Client: A valine on a loop of my target sits among the side chains of my starting minibinder, a greasy spot with acidic neighbors. The target is a YCII-related domain-containing protein from an Actinomycetes bacterium.

Target sequence: MNRTLDEGEAAATMPRFACFLRPPTSDPRPVSAEVLAAHTAYLHQLLADGRLVAAGLLDDPREGLMVFDAVDLEHARAIAAADPAVADGGRQAIVRQWNVEIERSRETTSPT

Starting binder: SEEEKEELKLLKIIFRILDRLFKIVQKAERRIAKKAEKNGGKLSKDDKKILKSLAIIKKILTALQAYFTKKYRKIAAKESQ

Computed backbone of the complex, before any changes:
Amino acid sequence: MNRTLDEGEAAATMPRFACFLRPPTSDPRPVSAEVLAAHTAYLHQLLADGRLVAAGLLDDPREGLMVFDAVDLEHARAIAAADPAVADGGRQAIVRQWNVEIERSRETTSPT
Amino acid sequence: SEEEKEELKLLKIIFRILDRLFKIVQKAERRIAKKAEKNGGKLSKDDKKILKSLAIIKKILTALQAYFTKKYRKIAAKESQ
């Protein structure tokens, strides 16, 4: 009998969101070293308090993806908007609910 | 249980309140930043103090988000059983 709840019991029932961070369409500008440091600290805080699943750069290093849990889309957008890189205006956040159906490290006790 | 479902609803309201407070702080930060732009990028000593206070408030709001997220998860996990 396999138990699959090892992803953190709190994360098993919370909706999951993908947040893409990209330069604004009309006026891409660099993120300052100070803003980047604050952004990194924000991600580590989300990780430490169990909200962040993973974060990293995409194949274009000006673009990032962070995956985190929130109670609904409005909450997820607030988490994204609180990111210093987004609040500064150097990055635009695109937040979408990610209905995870298949993942390597997750099993359930149900037949499916 | 119905009690636990009601608790989850109240937690969503708490998140809405925390989100609104965070927006107010960010608006204040942006106002000070715009003032500094008009003054050649310089912040007064008073504006530096205000920004430090706003940063502390943001840390408090973020800590409350974390606390209530943990609480939400524990209740939601029980409800799913």

Consultant: Every structure and outcome here is computed by a structure prediction model, and none rests on a binding measurement. Each round makes replacements in the best binder so far, the parent, which meets the target through helices 1 and 2.

Client: What happens with R16K, D19S and Q26R, all in helix 1?

Consultant: Arg16 forms salt bridges with the target's Asp72 and Glu74, Asp19 rests on its Ala78, and Gln26 grazes its Ala81, Ala82 and Ala87. The set is a predicted loss. No reliable pose emerges, so the cause is unclear, though lysine may not reproduce arginine's pairing with those acids.

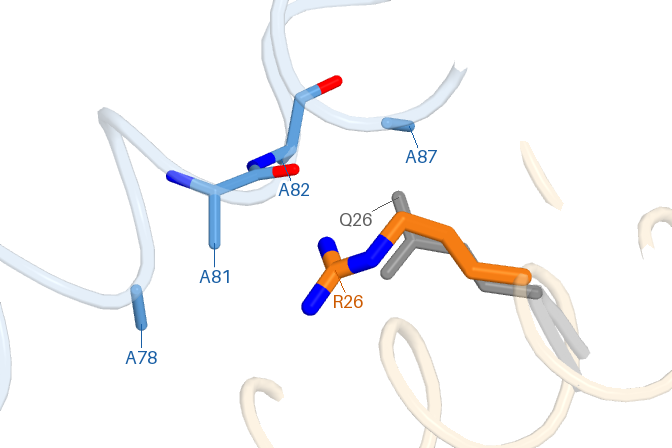
Q26R near target Ala78, Ala81, Ala82 and Ala87, with the old side chain gray, the new one orange and target residues blue. Throughout, dashed lines are the polar contacts of just the one model drawn; some don't hold up in repeat predictions, and the text doesn't count them.

Client: And F15L with R73V?

Consultant: Phe15 in helix 1 lies against target Val71 and His75. Arg73 in helix 2 pairs with target Asp69 and hydrogen-bonds to the target backbone at Gly50. The calculation disfavors the variant and cannot place it with confidence. Valine can make neither polar interaction, but either replacement could be responsible.

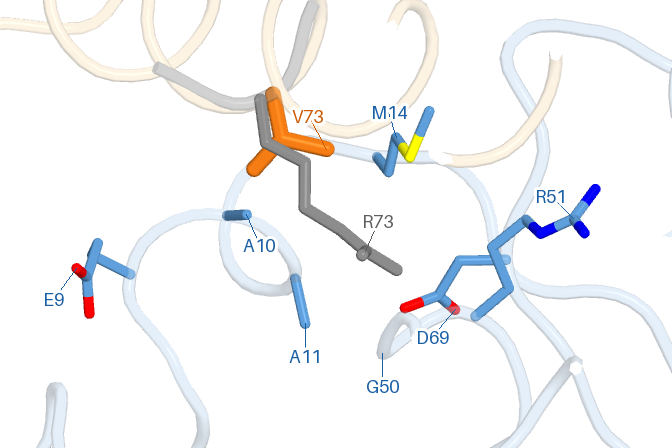
R73V with target Met14, Gly50, Arg51 and Asp69.

Client: What about R73Y alone?

Consultant: This removes the same links to target Asp69 and Gly50, and is inferior by the score. The binding mode is uncertain. Since tyrosine is large but neutral, arginine's charge is probably what is missed.

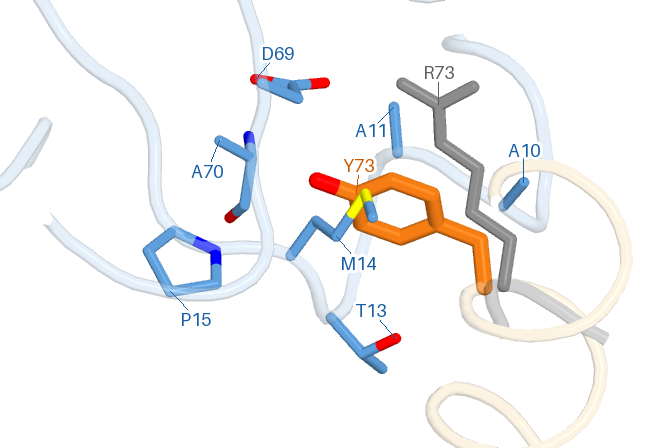
R73Y beside target Met14, Pro15 and Asp69.

Client: How do D19A, Q65M and T69I fare?

Consultant: Asp19 touches target Ala78. In helix 2, Gln65 and Thr69 lean on target Arg51, and Thr69 also meets target Met14. Together the replacements are expected to hurt. No dependable pose is available, but nonpolar side chains may be poor company for that arginine.

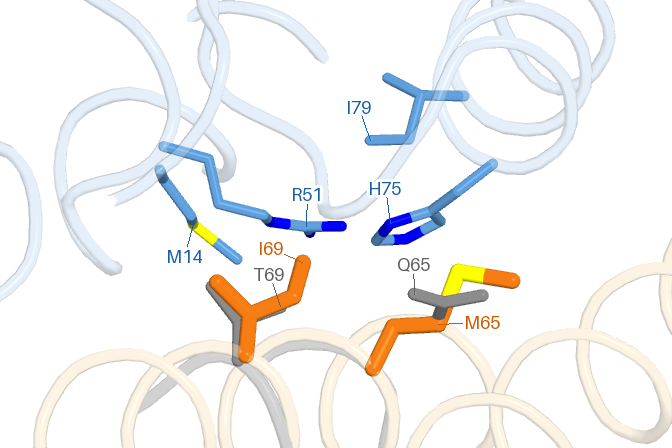
T69I and Q65M with target Met14, Arg51, His75 and Ile79.

Client: Suppose the only replacement is K12N.

Consultant: Lys12, in helix 1, lies on target Val71. Asparagine brings a predicted loss and leaves the placement unresolved. Its short polar side chain may fail to cover the valine as lysine's long carbon stem does.

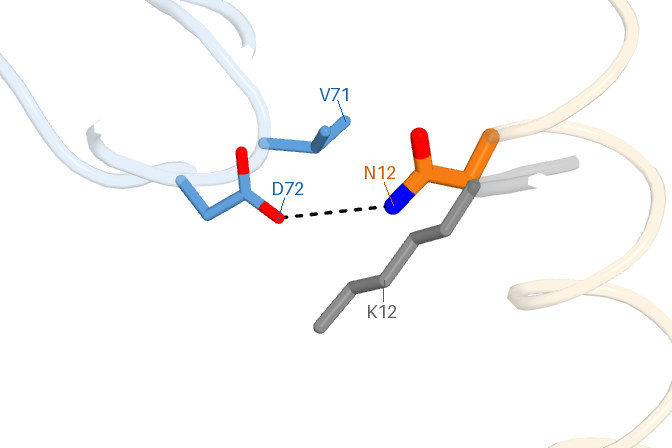
K12N next to target Val71 and Asp72.

Client: What of F15Y with R73Y?

Consultant: Phe15 covers target Val71 and His75, while Arg73 holds target Asp69 and Gly50. The pair is disfavored by the calculation, with no trustworthy pose. R73Y is unfavorable alone, so this says little about tyrosine at position 15.

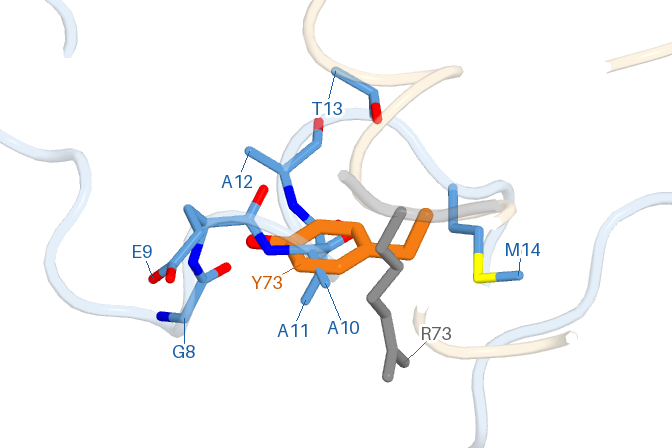
R73Y along the target stretch from Gly8 to Met14.

Client: And K12F?

Consultant: Lys12's partner is again target Val71. Phenylalanine is inferior by the score, and the binder finds no clear position. Hydrophobicity alone seems insufficient; lysine's flexibility, or its charge near target Asp72, may matter.

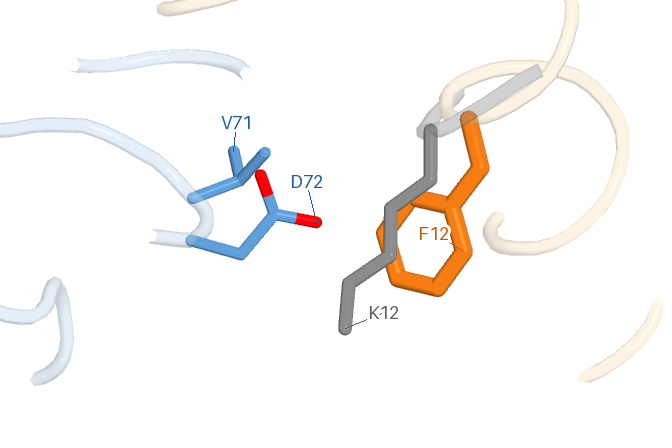
K12F next to target Val71 and Asp72.

Client: What do F15M and E79I do?

Consultant: Phe15 sits on target Val71 and His75, whereas Glu79 in helix 2 has no lasting target contact. This is a large predicted gain, and the variant becomes the parent. The pose shifts, with Met15 on Val71 and Ile79 still unengaged. Asp19 gains a salt bridge to target Arg51 and a hydrogen bond to His75, and Arg16 meets that histidine while losing its salt bridges. Flexible methionine may let the helix settle differently, although this round does not separate the replacements.

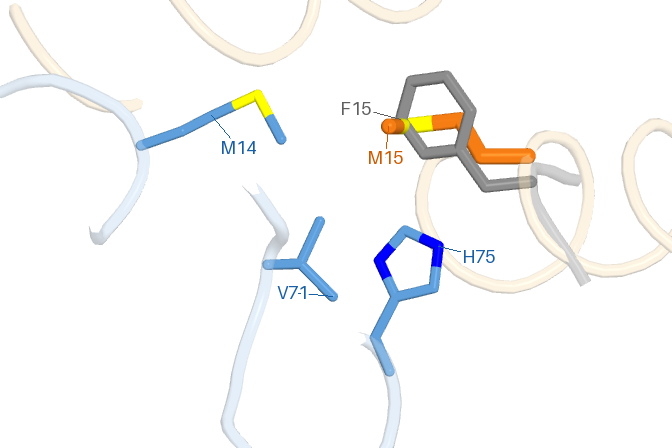
F15M with target Met14, Val71 and His75.

Client: How about D19E?

Consultant: Asp19 now bonds with target Arg51 and His75. Glutamate is strongly disfavored by the calculation, and no convincing pose remains. The charge is the same, so the extra length is the likely problem.

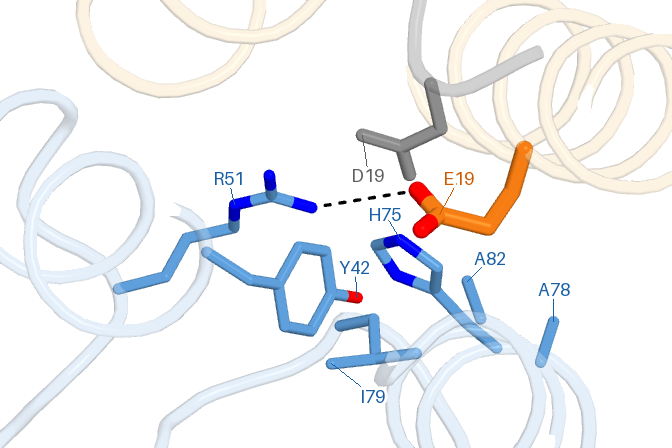
D19E among target Arg51, His75, Ala78 and Ile79.

Client: And R20K?

Consultant: Arg20, in helix 1, makes no consistent contact with the target in this parent. The result is about level by the score, and the parent stays. Lysine makes none either and keeps the charge, which probably explains the tie.

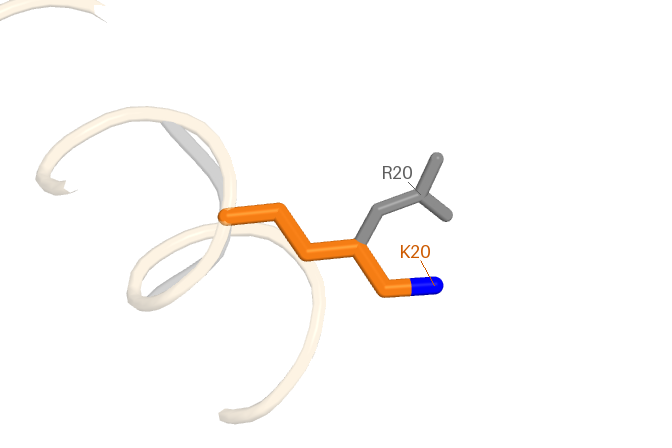
R20K, with no target residue near enough to draw.

Client: What comes of F22E, K23A and Q26V?

Consultant: Along helix 1, Phe22 rests on target Gln45, Lys23 brushes target Ala82, and Gln26 skims target Tyr42, Ala82 and Pro84. The trio is superior by the score and is carried forward. Glu22 now meets the target's Ala82, Ala23 its Ala81 and Ala82, and Val26 its Pro84 and Ala87. Met15 reaches target His75 and Arg16 regains target Asp72, while helix 2 gives up some contact with target Ala48 and Asp49. Compact nonpolar side chains plausibly suit this alanine-rich surface, but no single replacement can take the credit.

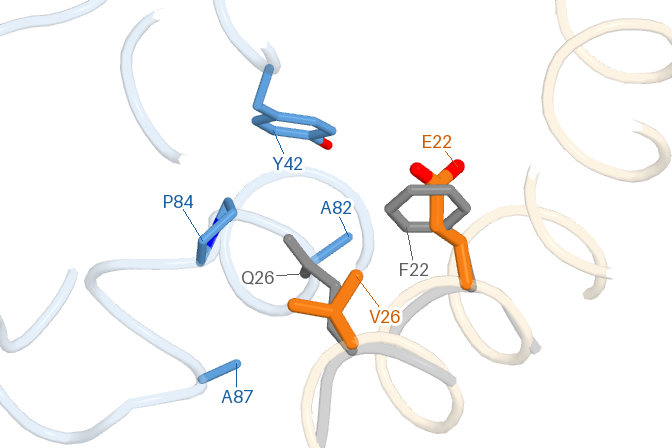
Q26V and F22E with target Tyr42, Ala82, Pro84 and Ala87.

Client: What about D19A by itself?

Consultant: Asp19 has its salt bridge to target Arg51 and hydrogen bond to target His75, and presses against that histidine and target Ala78 and Ile79. Alanine is favored by the calculation and joins the parent. Ala19 simply sits on Ala78. Val26 adds target Ala82, and Gln65 takes over from Thr69 in packing against Arg51. Burying a carboxylate here may cost more than its bonds repay, and a tight space would also fit the glutamate result. D19A appears earlier in a losing set on another parent, so a group's outcome need not hold for each member.

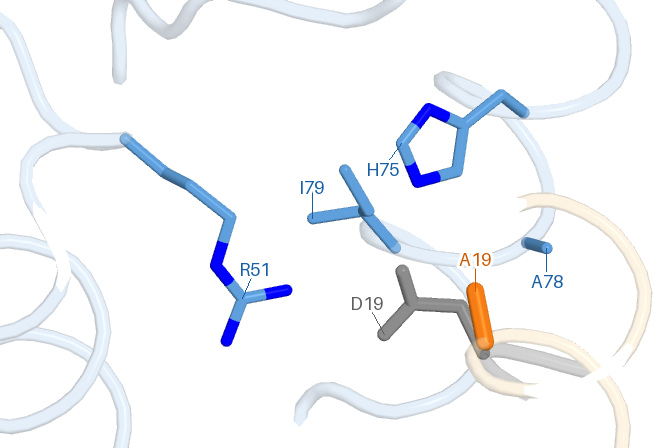
D19A among target Arg51, His75, Ala78 and Ile79.

Client: Where do M15L, Q65Y and A76V lead?

Consultant: Met15 spans target Val71 and His75, Gln65 hydrogen-bonds to target Arg51, and Ala76 in helix 2 touches target Ala12. The predicted loss is large. Leu15 keeps only His75, Tyr65 lies against Arg51 and hydrogen-bonds to His75, and Val76 stays on Ala12. The binder's Glu22 gains a salt bridge to Arg51. Lost contact with Val71 or crowding by tyrosine could outweigh the new bonds.

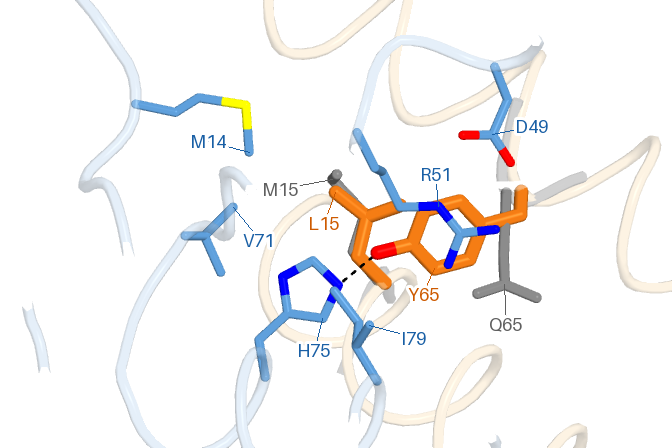
Q65Y and M15L with target Asp49, Arg51, Val71 and His75.

Client: And A23V, R30K and T62Q?

Consultant: Ala23 fits against target Ala81 and Ala82. Arg30, farther along helix 1, forms salt bridges with target Glu34 and Asp88, and Thr62 in helix 2 touches target Gln45. This variant is far inferior by the score. The binder slides, putting Val23 on target Glu74 and Ala78 and pulling Lys12 and Met15 off target Val71. Lys30 has no stable partner, though Gln62 hydrogen-bonds to Gln45. Added bulk at 23 or the missing arginine may unseat the helix.

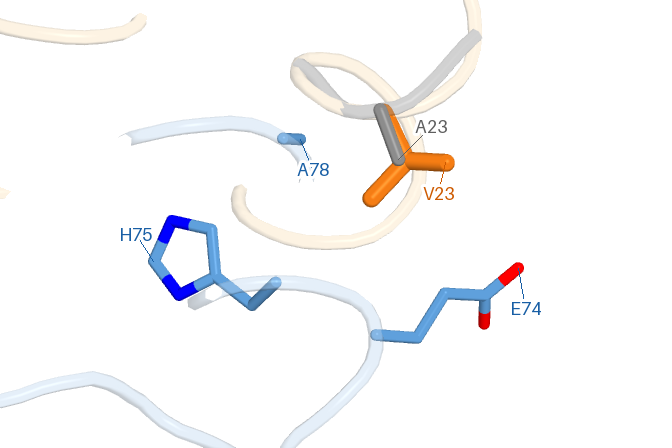
A23V with target Glu74, His75 and Ala78.

Client: How does K12F do alongside A66Y?

Consultant: Lys12 rests on target Val71, and Ala66 in helix 2 on target Asp49. The pair is expected to hurt badly. The binder adopts a different pose, with Phe12 on target Leu5 and Val71 and Tyr66 on Asp49. The rings may be too bulky for the parent's arrangement, but the contacts alone do not explain the loss.

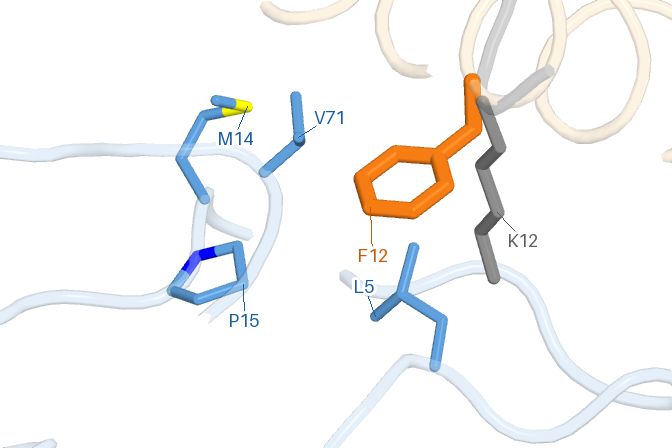
K12F with target Leu5, Met14, Pro15 and Val71.

Client: What about R16N, R30Q and E37D?

Consultant: Arg16 pairs with target Asp72 and Glu74, and Arg30 with target Glu34 and Asp88. Glu37, also in helix 1, sits near the like charge of that Glu34. The calculation disfavors the set. In a shifted pose, Asn16 only grazes target Val71, Gln30 hardly reaches target Ala81, and Asp37 has no regular contact. Losing salt bridges at both ends of the contact strip probably outweighs any relief from repulsion.

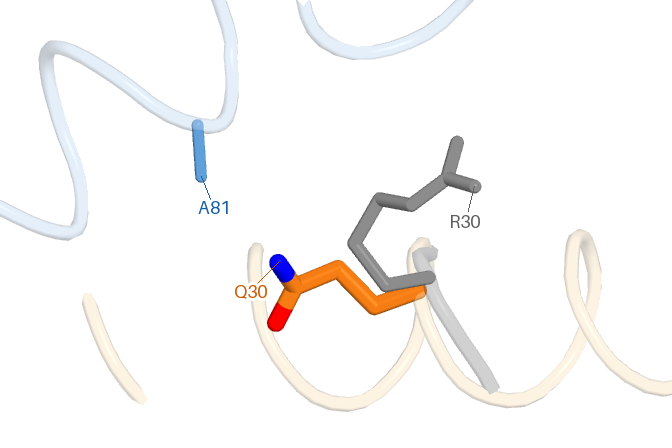
R30Q near target Ala81.

Client: And R20S?

Consultant: In this parent, Arg20 has a salt bridge to target Glu74. The prediction is essentially unchanged, so arginine stays. Ser20 just brushes target Ala78. The bridge seems dispensable, perhaps because the binder's Arg16 also pairs with Glu74.

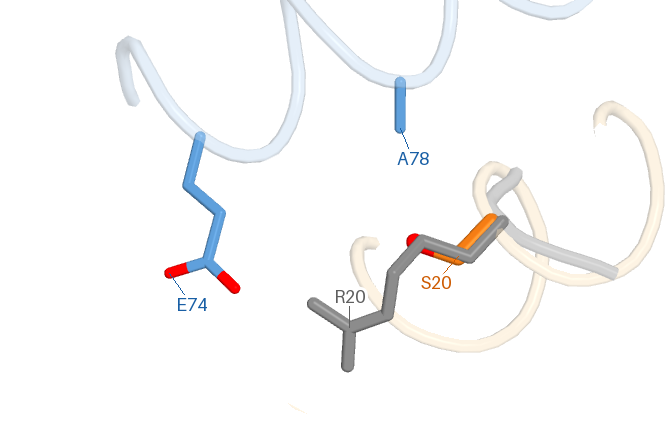
R20S with target Glu74 and Ala78.

Client: What does M15F do?

Consultant: Met15 lies across target Val71 and His75. Restoring phenylalanine is a predicted loss. The ring touches the same residues, but Arg73 loses its contact with target Met14. This isolates a preference for methionine, probably because its flexible chain fits the spot more closely.

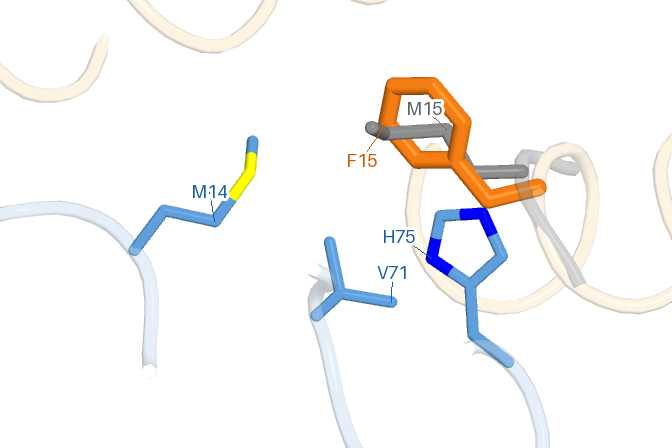
M15F with target Met14, Val71 and His75.

Client: Which design comes out best overall?

Consultant: The parent carrying F15M, D19A, F22E, K23A, Q26V and E79I. It is far superior to the start by the score, and its interface is predicted with confidence.

Its sequence: SEEEKEELKLLKIIMRILARLEAIVVKAERRIAKKAEKNGGKLSKDDKKILKSLAIIKKILTALQAYFTKKYRKIAAKISQ

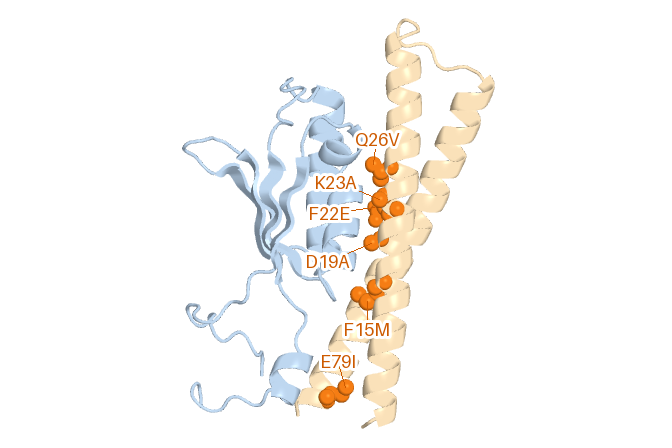
The whole final complex, target pale blue and binder pale orange, with side chains that differ from the start as orange spheres.

Client: So what does this target want from a binder?

Consultant: The predictions favor a helix with a compact nonpolar middle and positive charges on either side. Flexible Met15 covers target Val71 and His75, with Lys12 alongside. Ala19, Ala23 and Val26 follow the target surface from Ala78 to Ala87. Arg16 pairs with target Asp72 and Glu74, and Arg30 with target Glu34 and Asp88. On helix 2, they favor keeping Arg73 for target Asp69 and Gly50, and polar Gln65 beside target Arg51.

Single replacements support the choices at binder positions 12, 15, 19 and 73, while the others rest on grouped changes, and position 20 is tolerant. The calculations advise against aromatic rings at 12, 15 and 73, asparagine at 12, an acid at 19 (glutamate especially) and, less certainly, removing the arginines at 16 and 30.